The starting design was a 64-residue, three-helix minibinder that sat against a largely loop-built surface of a cupredoxin family protein from Hyphomicrobiales. All structures and binding effects described here were predicted by computation, and none was measured in a laboratory.

Target sequence: MSYFKNSAILALVLAMPLGLARGSEEQGHHGQDESSANGIPGDMNKPSRLVAVSMREGDGKMLFVPDAVTVAKGEQIHFQLRNDGELEHEFVLGTAEEFAEHAEKMKAPDTMHRGPNAVLLGPKASGDLVWKFTTPGDFEFACLIPGHLEAGMKGKVVVK

Starting binder: DDDDDEYDIMYEFMREFFRRYLGFDNDDDFRRFFRRYGYGSNSKYFRRYFRIIFRAFFRRLFRR

Predicted structure:
């Protein structure tokens, strides 16, 4: 059961004409661009439910308060974010898989934080993120500044 | 200078920790990160940052 980081090698398996059975392995579907971050950016001109989230450090941890949010399918949430801490923090909506990709980008911080699903806040700063949740499921939010997720800075979003 | 030695030791420890546990395989990436978030190795922010991450990581490895 080998797991190949060089997907290019396996993708080179003759790149057979698509006509092959659609392996879920490559999802070459094309016309389907689903919102893998559980939704899409919200419309600032439409109603949303306000959810205040504090970012902070304490007792050897970094955390969000609250660290769990329940959302109805189709609901638009206005996350009102406040960094009450002394370190820079991030609020990123997504899945564990999307977080792995985002974390790689964080290694070059000059280019990170340009997606609509993320907000970067310096100490004591505030910000806003409006998001419409379109897909039921268990999703997450996190700070992906290197070391912060490992320090516990993650929360859960349950879309019902 | 003793301060330079302490700084170098903390830097190297942080670099190895990030490489080993956080996937910083490229020293240039770590240097950019450290420059962005290091706050001058003797700063209050850097020591606080390091302490928090180190404790959190060891807490997960050693559950007692």
């Amino acid at each position: 059961m080998s797991y190949f980081k060089n997907s290019a090698i396996l993708a080179l398996v003759l790149a057979m004409p698509l006509g092959l059975a659609r392996g879920s392995e490559e999802q070459g579907h094309h016309g389907q661009d689903e919102s893998s971050a559980n939704g899409i950016p919200g419309d600032m001109n439409k109603p949303s439910r306000l959810v205040a989230v504090s970012m902070r450090e304490g007792d050897g941890k970094m955390l969000f308060v609250p660290d769990a949010v329940t959302v109805a399918k189709g609901e638009q949430i206005h996350f009102q974010l406040r960094n009450d801490g002394e370190l820079e923090h991030e609020f990123v909506l997504g899945t564990a898989e999307e977080f792995a990709e985002h974390a790689e980008k964080m290694k070059a911080p000059d280019t990170m934080h340009r997606g609509p699903n993320a907000v970067l806040l310096g100490p004591k700063a505030s910000g806003d993120l409006v998001w419409k949740f379109t897909t039921p499921g268990d999703f997450e939010f996190a700070c992906l500044i290197p070391g912060h997720l490992e320090a516990g800075m993650k929360g859960k979003v349950v879309v019902k | 200078d003793d301060d330079d030695d302490e700084y170098d030791i903390m830097y190297e420890f942080m670099r190895e920790f990030f490489r080993r546990y956080l996937g910083f395989d490229n020293d240039d990436d770590f240097r950019r990160f450290f420059r962005r978030y290091g706050y001058g190795s003797n700063s209050k922010y850097f020591r606080r940052y390091f302490r928090i991450i180190f404790r959190a990581f060891f807490r997960r490895l050693f559950r007692r």

The binder's Phe18, Phe24 and Phe33 gathered around target Pro146, whose backbone accepted a hydrogen bond from binder Tyr49. Along the third helix, Ile52, Ile53 and Ala56 lay against the target patch around Met62, Gly147 and Ala151. Binder Arg36 and Arg48 formed salt bridges with target Glu88 and Glu57, respectively. Each round made substitutions in the parent, meaning the best binder up to that point.

Round 1 put glutamate in place of Phe18, and the design ranked lower. In the first helix, the phenyl ring had rested on target Pro146. The variant could not be placed reliably, but a carboxylate was probably a poor partner for that nonpolar ring.

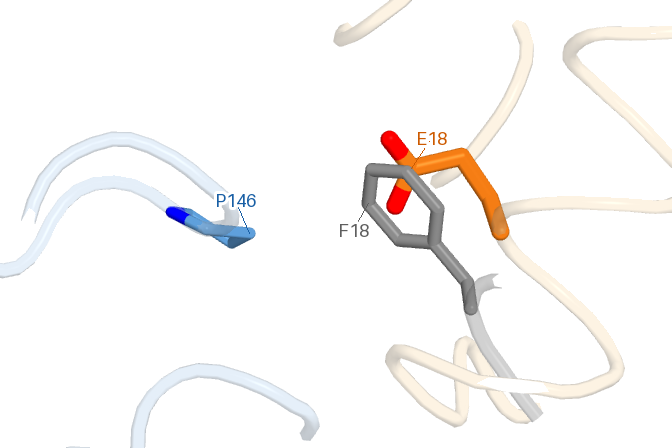
Glutamate in place of Phe18 near target Pro146, with the old side chain gray, the new one orange and target residues blue. Each close-up shows one of several predicted models, with close polar atoms joined by dashes; the discussion ignores those that don't recur across predictions.

Round 2 combined lysine in place of Leu22, phenylalanine in place of Tyr37 and glutamate in place of Ala56, and scored below the parent. The original residues had touched the target at Glu150, at Glu88 and Ile145, and at Ala151, respectively. No dependable pose emerged. Charging two packing positions may have hurt, though no substitution was isolated.

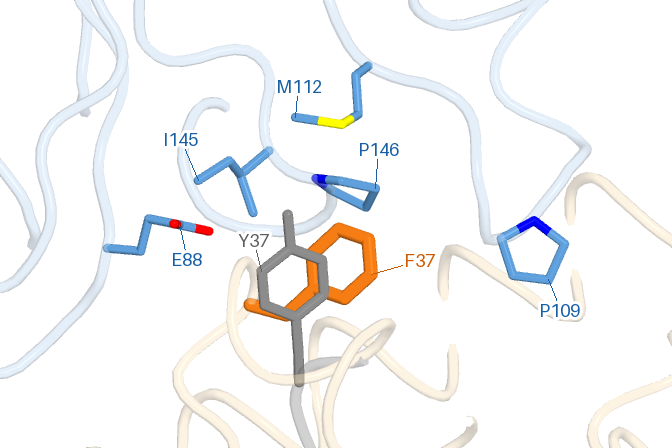
Phenylalanine in place of Tyr37, with target Glu88, Ile145 and Pro146.

With arginine in place of Tyr37 and methionine in place of Ile53, round 3 ranked about level, so the parent stayed. Arg37 formed a salt bridge with target Glu88 while binder Arg36 lost its own, suggesting a simple exchange of partners. Met53 lay on target Gly147, as isoleucine had.

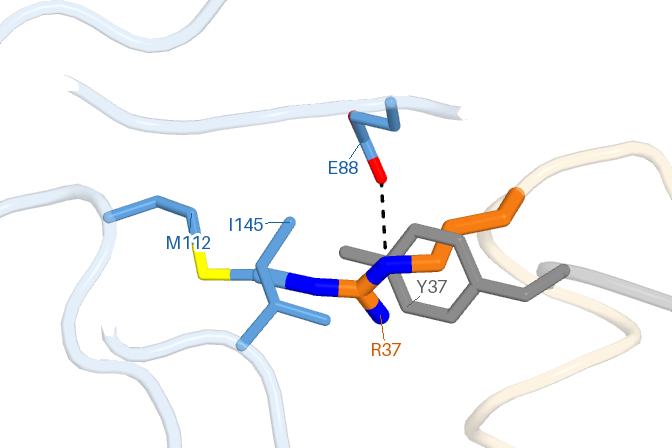
Arginine in place of Tyr37, overlaid near target Glu88, Met112 and Ile145.

Glutamate in place of Asp29, in round 4, was predicted to boost binding and was kept. On the second helix, aspartate had only grazed target Lys107. The longer side chain packed against it, despite approaching the like charge of target Glu104. The pose also shifted, bringing binder Tyr45 onto target Leu87 and into a hydrogen bond with the Glu88 backbone. These gains plausibly outweighed the repulsion.

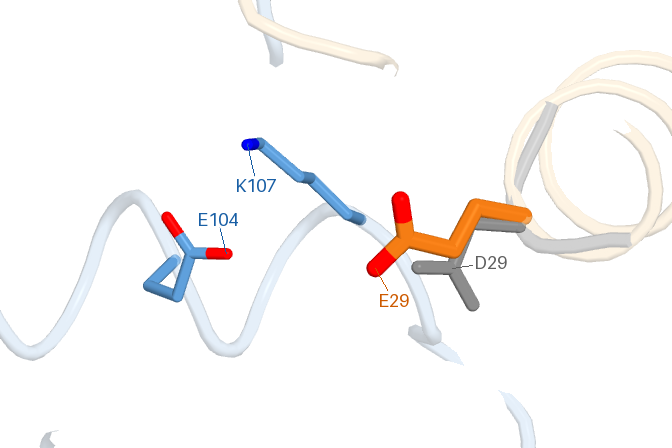
Glutamate in place of Asp29, overlaid beside target Glu104 and Lys107.

Round 5 tried tyrosine in place of Phe18, which ranked far lower. Phenylalanine had packed against target Pro146, and tyrosine added only a hydroxyl. A buried hydroxyl needs a hydrogen-bond partner, but without a trustworthy pose there was no telling whether that was the trouble.

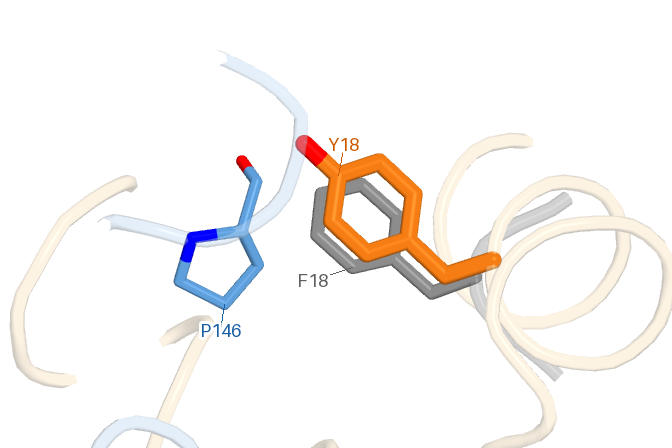
Tyrosine in place of Phe18, laid onto the parent's pose beside target Pro146.

In round 6, glutamate in place of Ser41 and lysine in place of Arg48 made the design much less likely to bind, by the model. Arg48 had paired with target Glu57 and Glu86, whereas Ser41 sat in a loop without lasting contact. The variant's placement was uncertain, and either substitution could have been responsible.

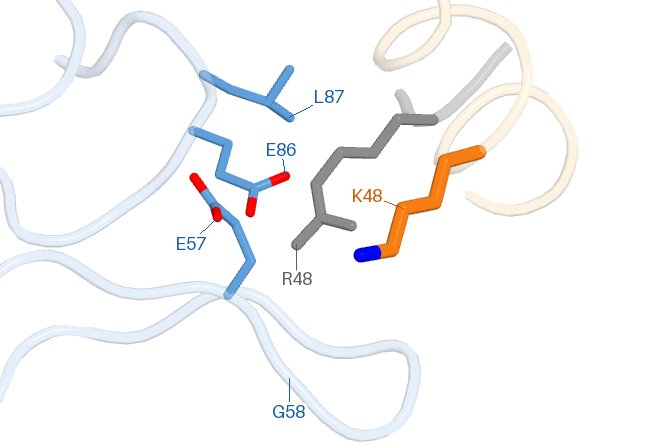
Lysine in place of Arg48, with target Glu57, Glu86 and Leu87.

Round 7 introduced glutamate in place of Gly23 and asparagine in place of Tyr45, and scored far below the parent. The glycine's backbone had hydrogen-bonded to target Lys107, while the tyrosine had reached target Leu87 and the Glu88 backbone. No convincing complex was found. The loop may have needed glycine's conformational freedom, or asparagine may have been too short.

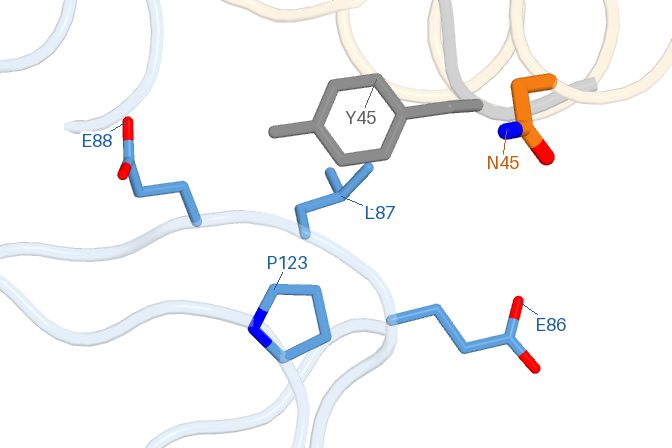
Asparagine in place of Tyr45, laid onto the parent's pose near target Leu87 and Glu88.

Round 8 brought glutamate in place of Asp5, tyrosine in place of Phe18 and glutamate in place of Asp28. It ranked higher and became the parent. Tyr18 preserved the packing on target Pro146 and added a hydrogen bond to its backbone, while binder Tyr39 gained one to target His148.

The same tyrosine had fared very badly alone on the same parent, so its effect apparently depended on the accompanying glutamates. Neither touched the target consistently, and the contacts did not explain the reversal.

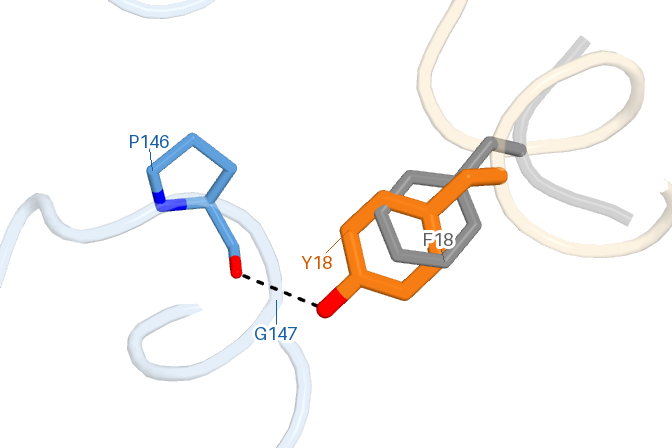
Tyrosine in place of Phe18, with target Pro146 and Gly147.

Isoleucine in place of both Leu22 and Ala56, in round 9, was predicted to boost binding greatly, and both were carried forward. Ile22 lay against target Gly147 and Glu150. Where alanine had reached only target Ala151, Ile56 also covered Gly60, Lys61 and Met62, suggesting that it filled spare room. The shifted pose also brought binder Phe13 and Phe17 against the target's hydrophobic N-terminal stretch. The credit could not be divided between the two isoleucines.

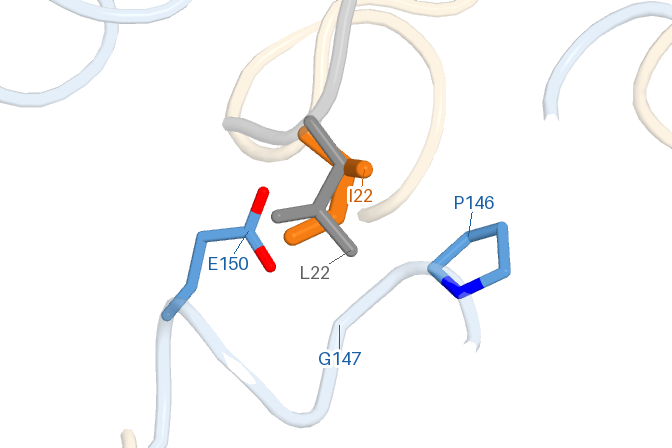
Isoleucine in place of Leu22, overlaid near target Pro146, Gly147 and Glu150.

Round 10 placed methionine in place of Phe13 and left predicted binding essentially unchanged, so it was not adopted. Contacts with target Ile9 and Val13 disappeared, as did those of binder Phe17 and Tyr21 with target Met16. That N-terminal patch therefore seemed to contribute little.

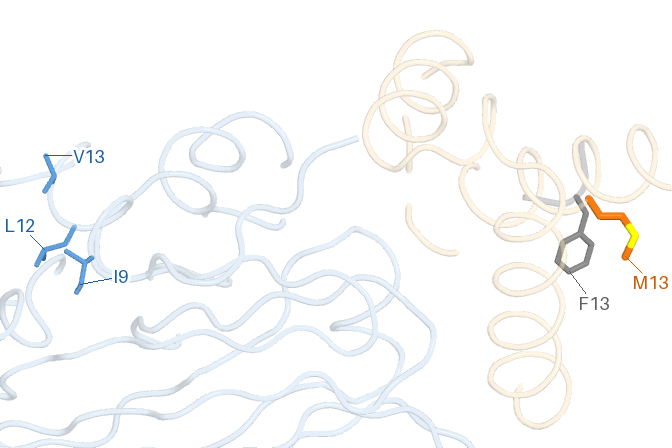
Methionine in place of Phe13, with target Ile9, Leu12 and Val13.

Histidine in place of Ile22 ranked far lower in round 11. Isoleucine had fitted against target Gly147 and Glu150, and the variant had no reliable pose. A flat, polar ring presumably suited that spot less well than an aliphatic side chain.

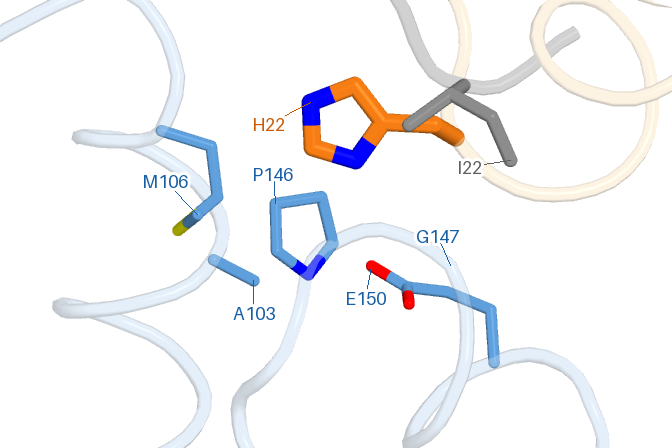
Histidine in place of Ile22, with target Pro146, Gly147 and Glu150.

Round 12 changed the first helix with arginine in place of Glu6, leucine in place of Ile9 and methionine in place of Phe17, and scored far below the parent. Binder Ile9 had touched target Asn6 and Ile9, Phe17 had touched target Met16, and Glu6 had no regular partner. The new complex was too uncertain to interpret, and those seemingly dispensable contacts hardly explained so large a drop.

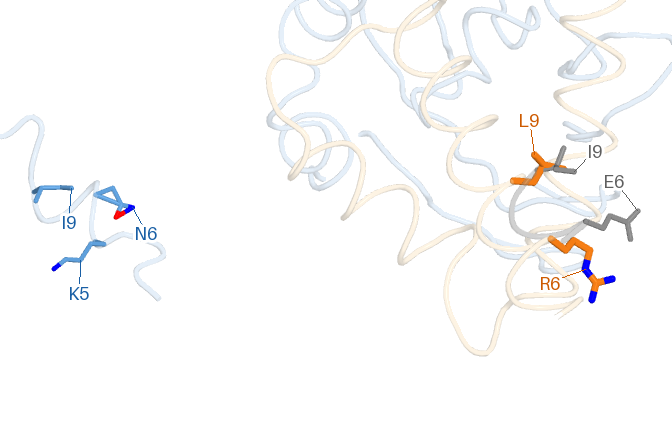
Leucine in place of Ile9 and arginine in place of Glu6, near target Lys5, Asn6 and Ile9.

In round 13, methionine in place of Gly23 and tyrosine in place of Glu29 were predicted to diminish binding sharply. Glu29 had only brushed target Lys107 in this parent, whereas Tyr29 packed against target Met106, Pro109 and Pro146. Met23 found no stable partner, and contacts with the target's N-terminal stretch were lost. Extra packing was evidently not enough. As in round 7, losing the loop glycine was a possible but unproven cause.

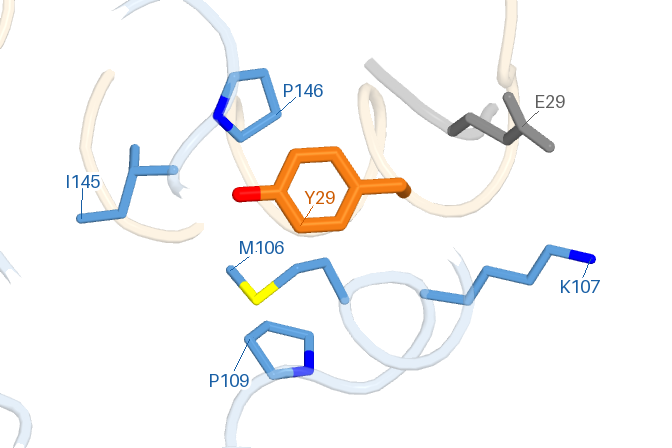
Tyrosine in place of Glu29, with target Met106, Lys107, Pro109 and Pro146.

Round 14 used serine in place of Asp3 and lysine in place of Arg48. The design was more likely to bind, by the model, and became the parent. Lys48 retained arginine's packing and salt bridge with target Glu86, and position 3 made no steady contact before or after, so the contacts left the gain unexplained. Lysine was at least tolerated here, which cast some suspicion on the Glu41 of round 6.

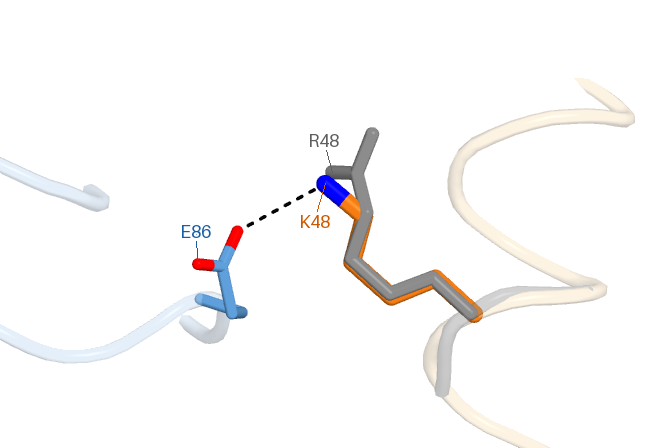
Lysine in place of Arg48, beside target Glu86.

Lysine in place of Met10, serine in place of Arg55 and aspartate in place of Arg59 ranked far lower in round 15. None of these positions engaged the target steadily in either design. Yet the pose moved, separating binder Ile22 from target Pro146, and binder Gly23 and Phe24 from target Lys107. An indirect effect through the binder's fold or charge seemed possible.

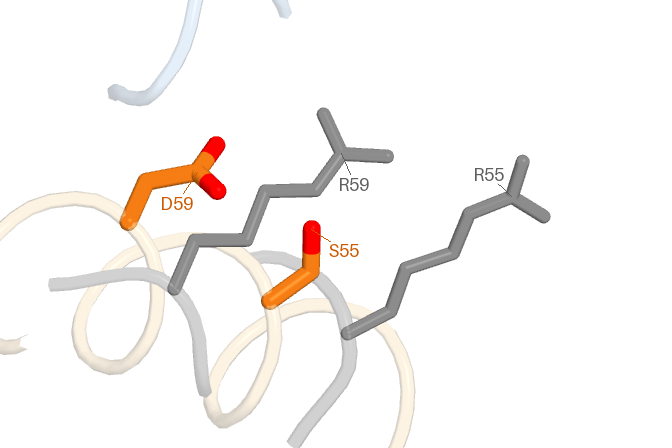
Aspartate in place of Arg59 and serine in place of Arg55, overlaid with no target residue near enough to draw.

Round 16 paired serine in place of Tyr18 with isoleucine in place of Tyr45, and scored far below the parent. Ser18 lost both the packing and the hydrogen bond at target Pro146. Ile45 scarcely reached target Leu87 and had no hydroxyl for the Glu88 backbone. Both replacements probably lacked the necessary reach, although their separate costs were unknown.

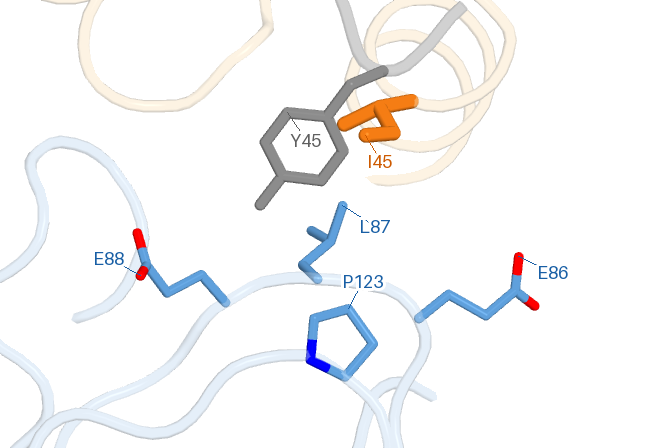
Isoleucine in place of Tyr45, with target Glu86, Leu87 and Glu88.

With glutamate in place of Ser41 and methionine in place of Ile53, the round 17 design was much less likely to bind, by the model. Isoleucine had just skimmed target Met62, while methionine packed on it and on Gly147. However, binder Ile22 left target Pro146, and binder Gly23 and Phe24 left target Lys107. Glu41 made no lasting contact but had now appeared in two steep declines.

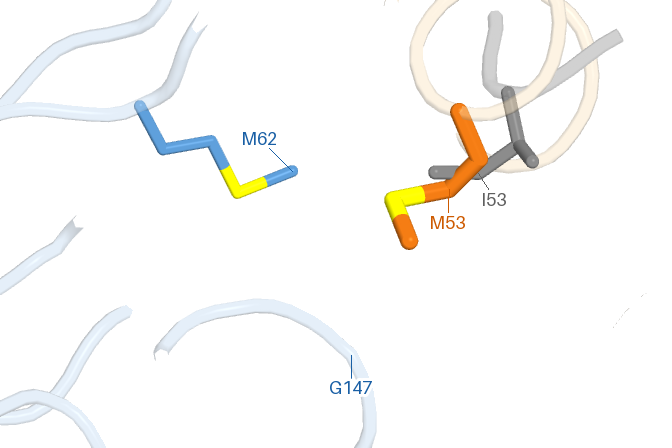
Methionine in place of Ile53, overlaid near target Met62 and Gly147.

Round 18 tested aspartate in place of Arg31 alongside methionine in place of Ile53, and ranked lower. Position 31 had no consistent target partner either way. Met53 settled on target Gly147, and the same contacts with target Pro146 and Lys107 vanished again. Methionine may have nudged this parent out of position, but it was never tested alone and had been part of a neutral pair in round 3.

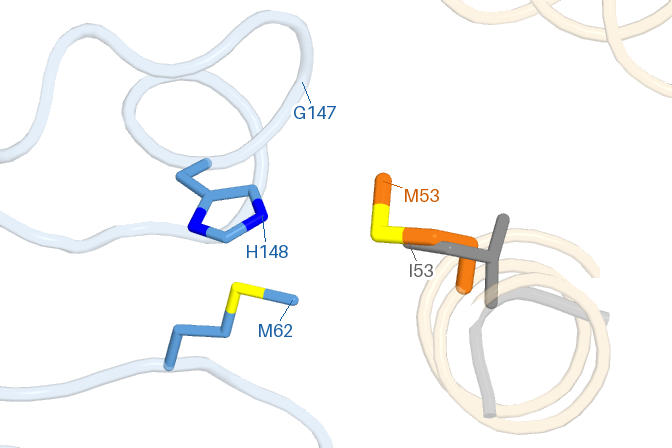
Methionine in place of Ile53, overlaid near target Met62, Gly147 and His148.

Valine in place of Arg32, in round 19, was predicted to diminish binding greatly. Arginine had made only glancing contact with target Ala108. Valine made no steady contact, and the binder adopted a different pose. So small a lost contact explained little, but valine's low helix propensity may have unsettled the second helix.

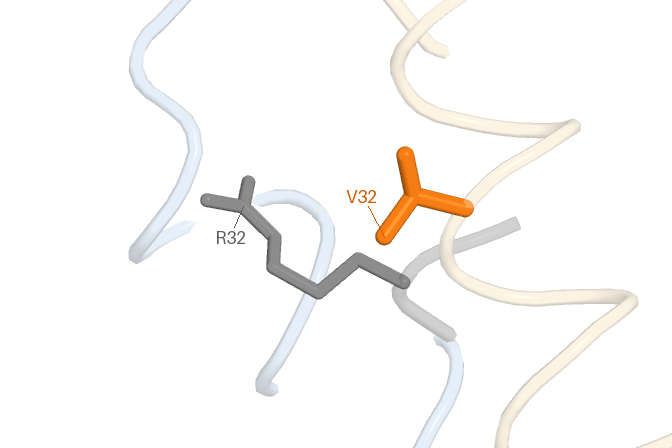
Valine in place of Arg32, overlaid with no target residue within drawing range.

The best design overall came from round 14. It ranked far higher than the start and had a confidently predicted interface. Its new residues were Ser3, Glu5, Tyr18, Ile22, Glu28, Glu29, Lys48 and Ile56.

Final binder: DDSDEEYDIMYEFMREFYRRYIGFDNDEEFRRFFRRYGYGSNSKYFRKYFRIIFRIFFRRLFRR

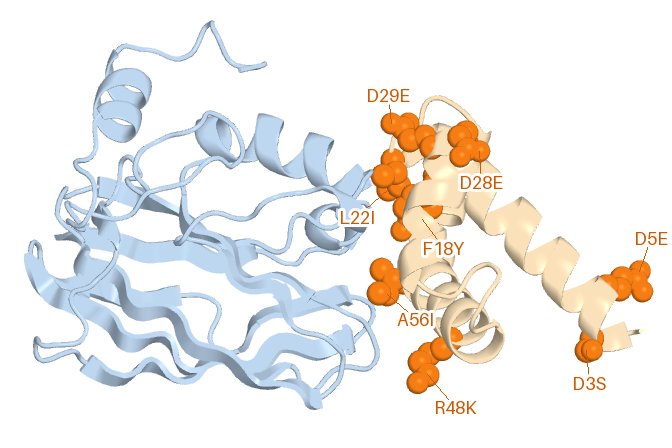
The final complex, with the target pale blue, the binder pale orange and side chains that differ from the start as orange spheres.

The predictions favored a binder that surrounded target Pro146 with aromatic rings at positions 18, 24 and 33. Tyrosine at 18 added a backbone hydrogen bond, but was favored only in company with Glu5 and Glu28. Aliphatic side chains suited binder positions 22 and 56, where a pair of isoleucines covered the target around Gly147, Glu150, Met62 and Ala151. Along the target's acidic edge, the preferred design had Arg36 paired with target Glu88 and Asp110, Lys48 paired with target Glu86, and tyrosines at 37 and 45 hydrogen-bonding to target Glu88. Binder Tyr49 bonded to target His148, while Gly23, Phe24 and Glu29 held target Lys107.

The predictions disfavored glutamate at binder position 18, histidine at 22 and valine at 32. Less certainly, because the substitutions came in groups, they also argued against replacing Gly23, shortening Tyr18 or Tyr45, and placing glutamate at 41 or methionine at 53. Extra packing was generally not rewarded when the binder's existing contacts with target Pro146 and Lys107 slipped together.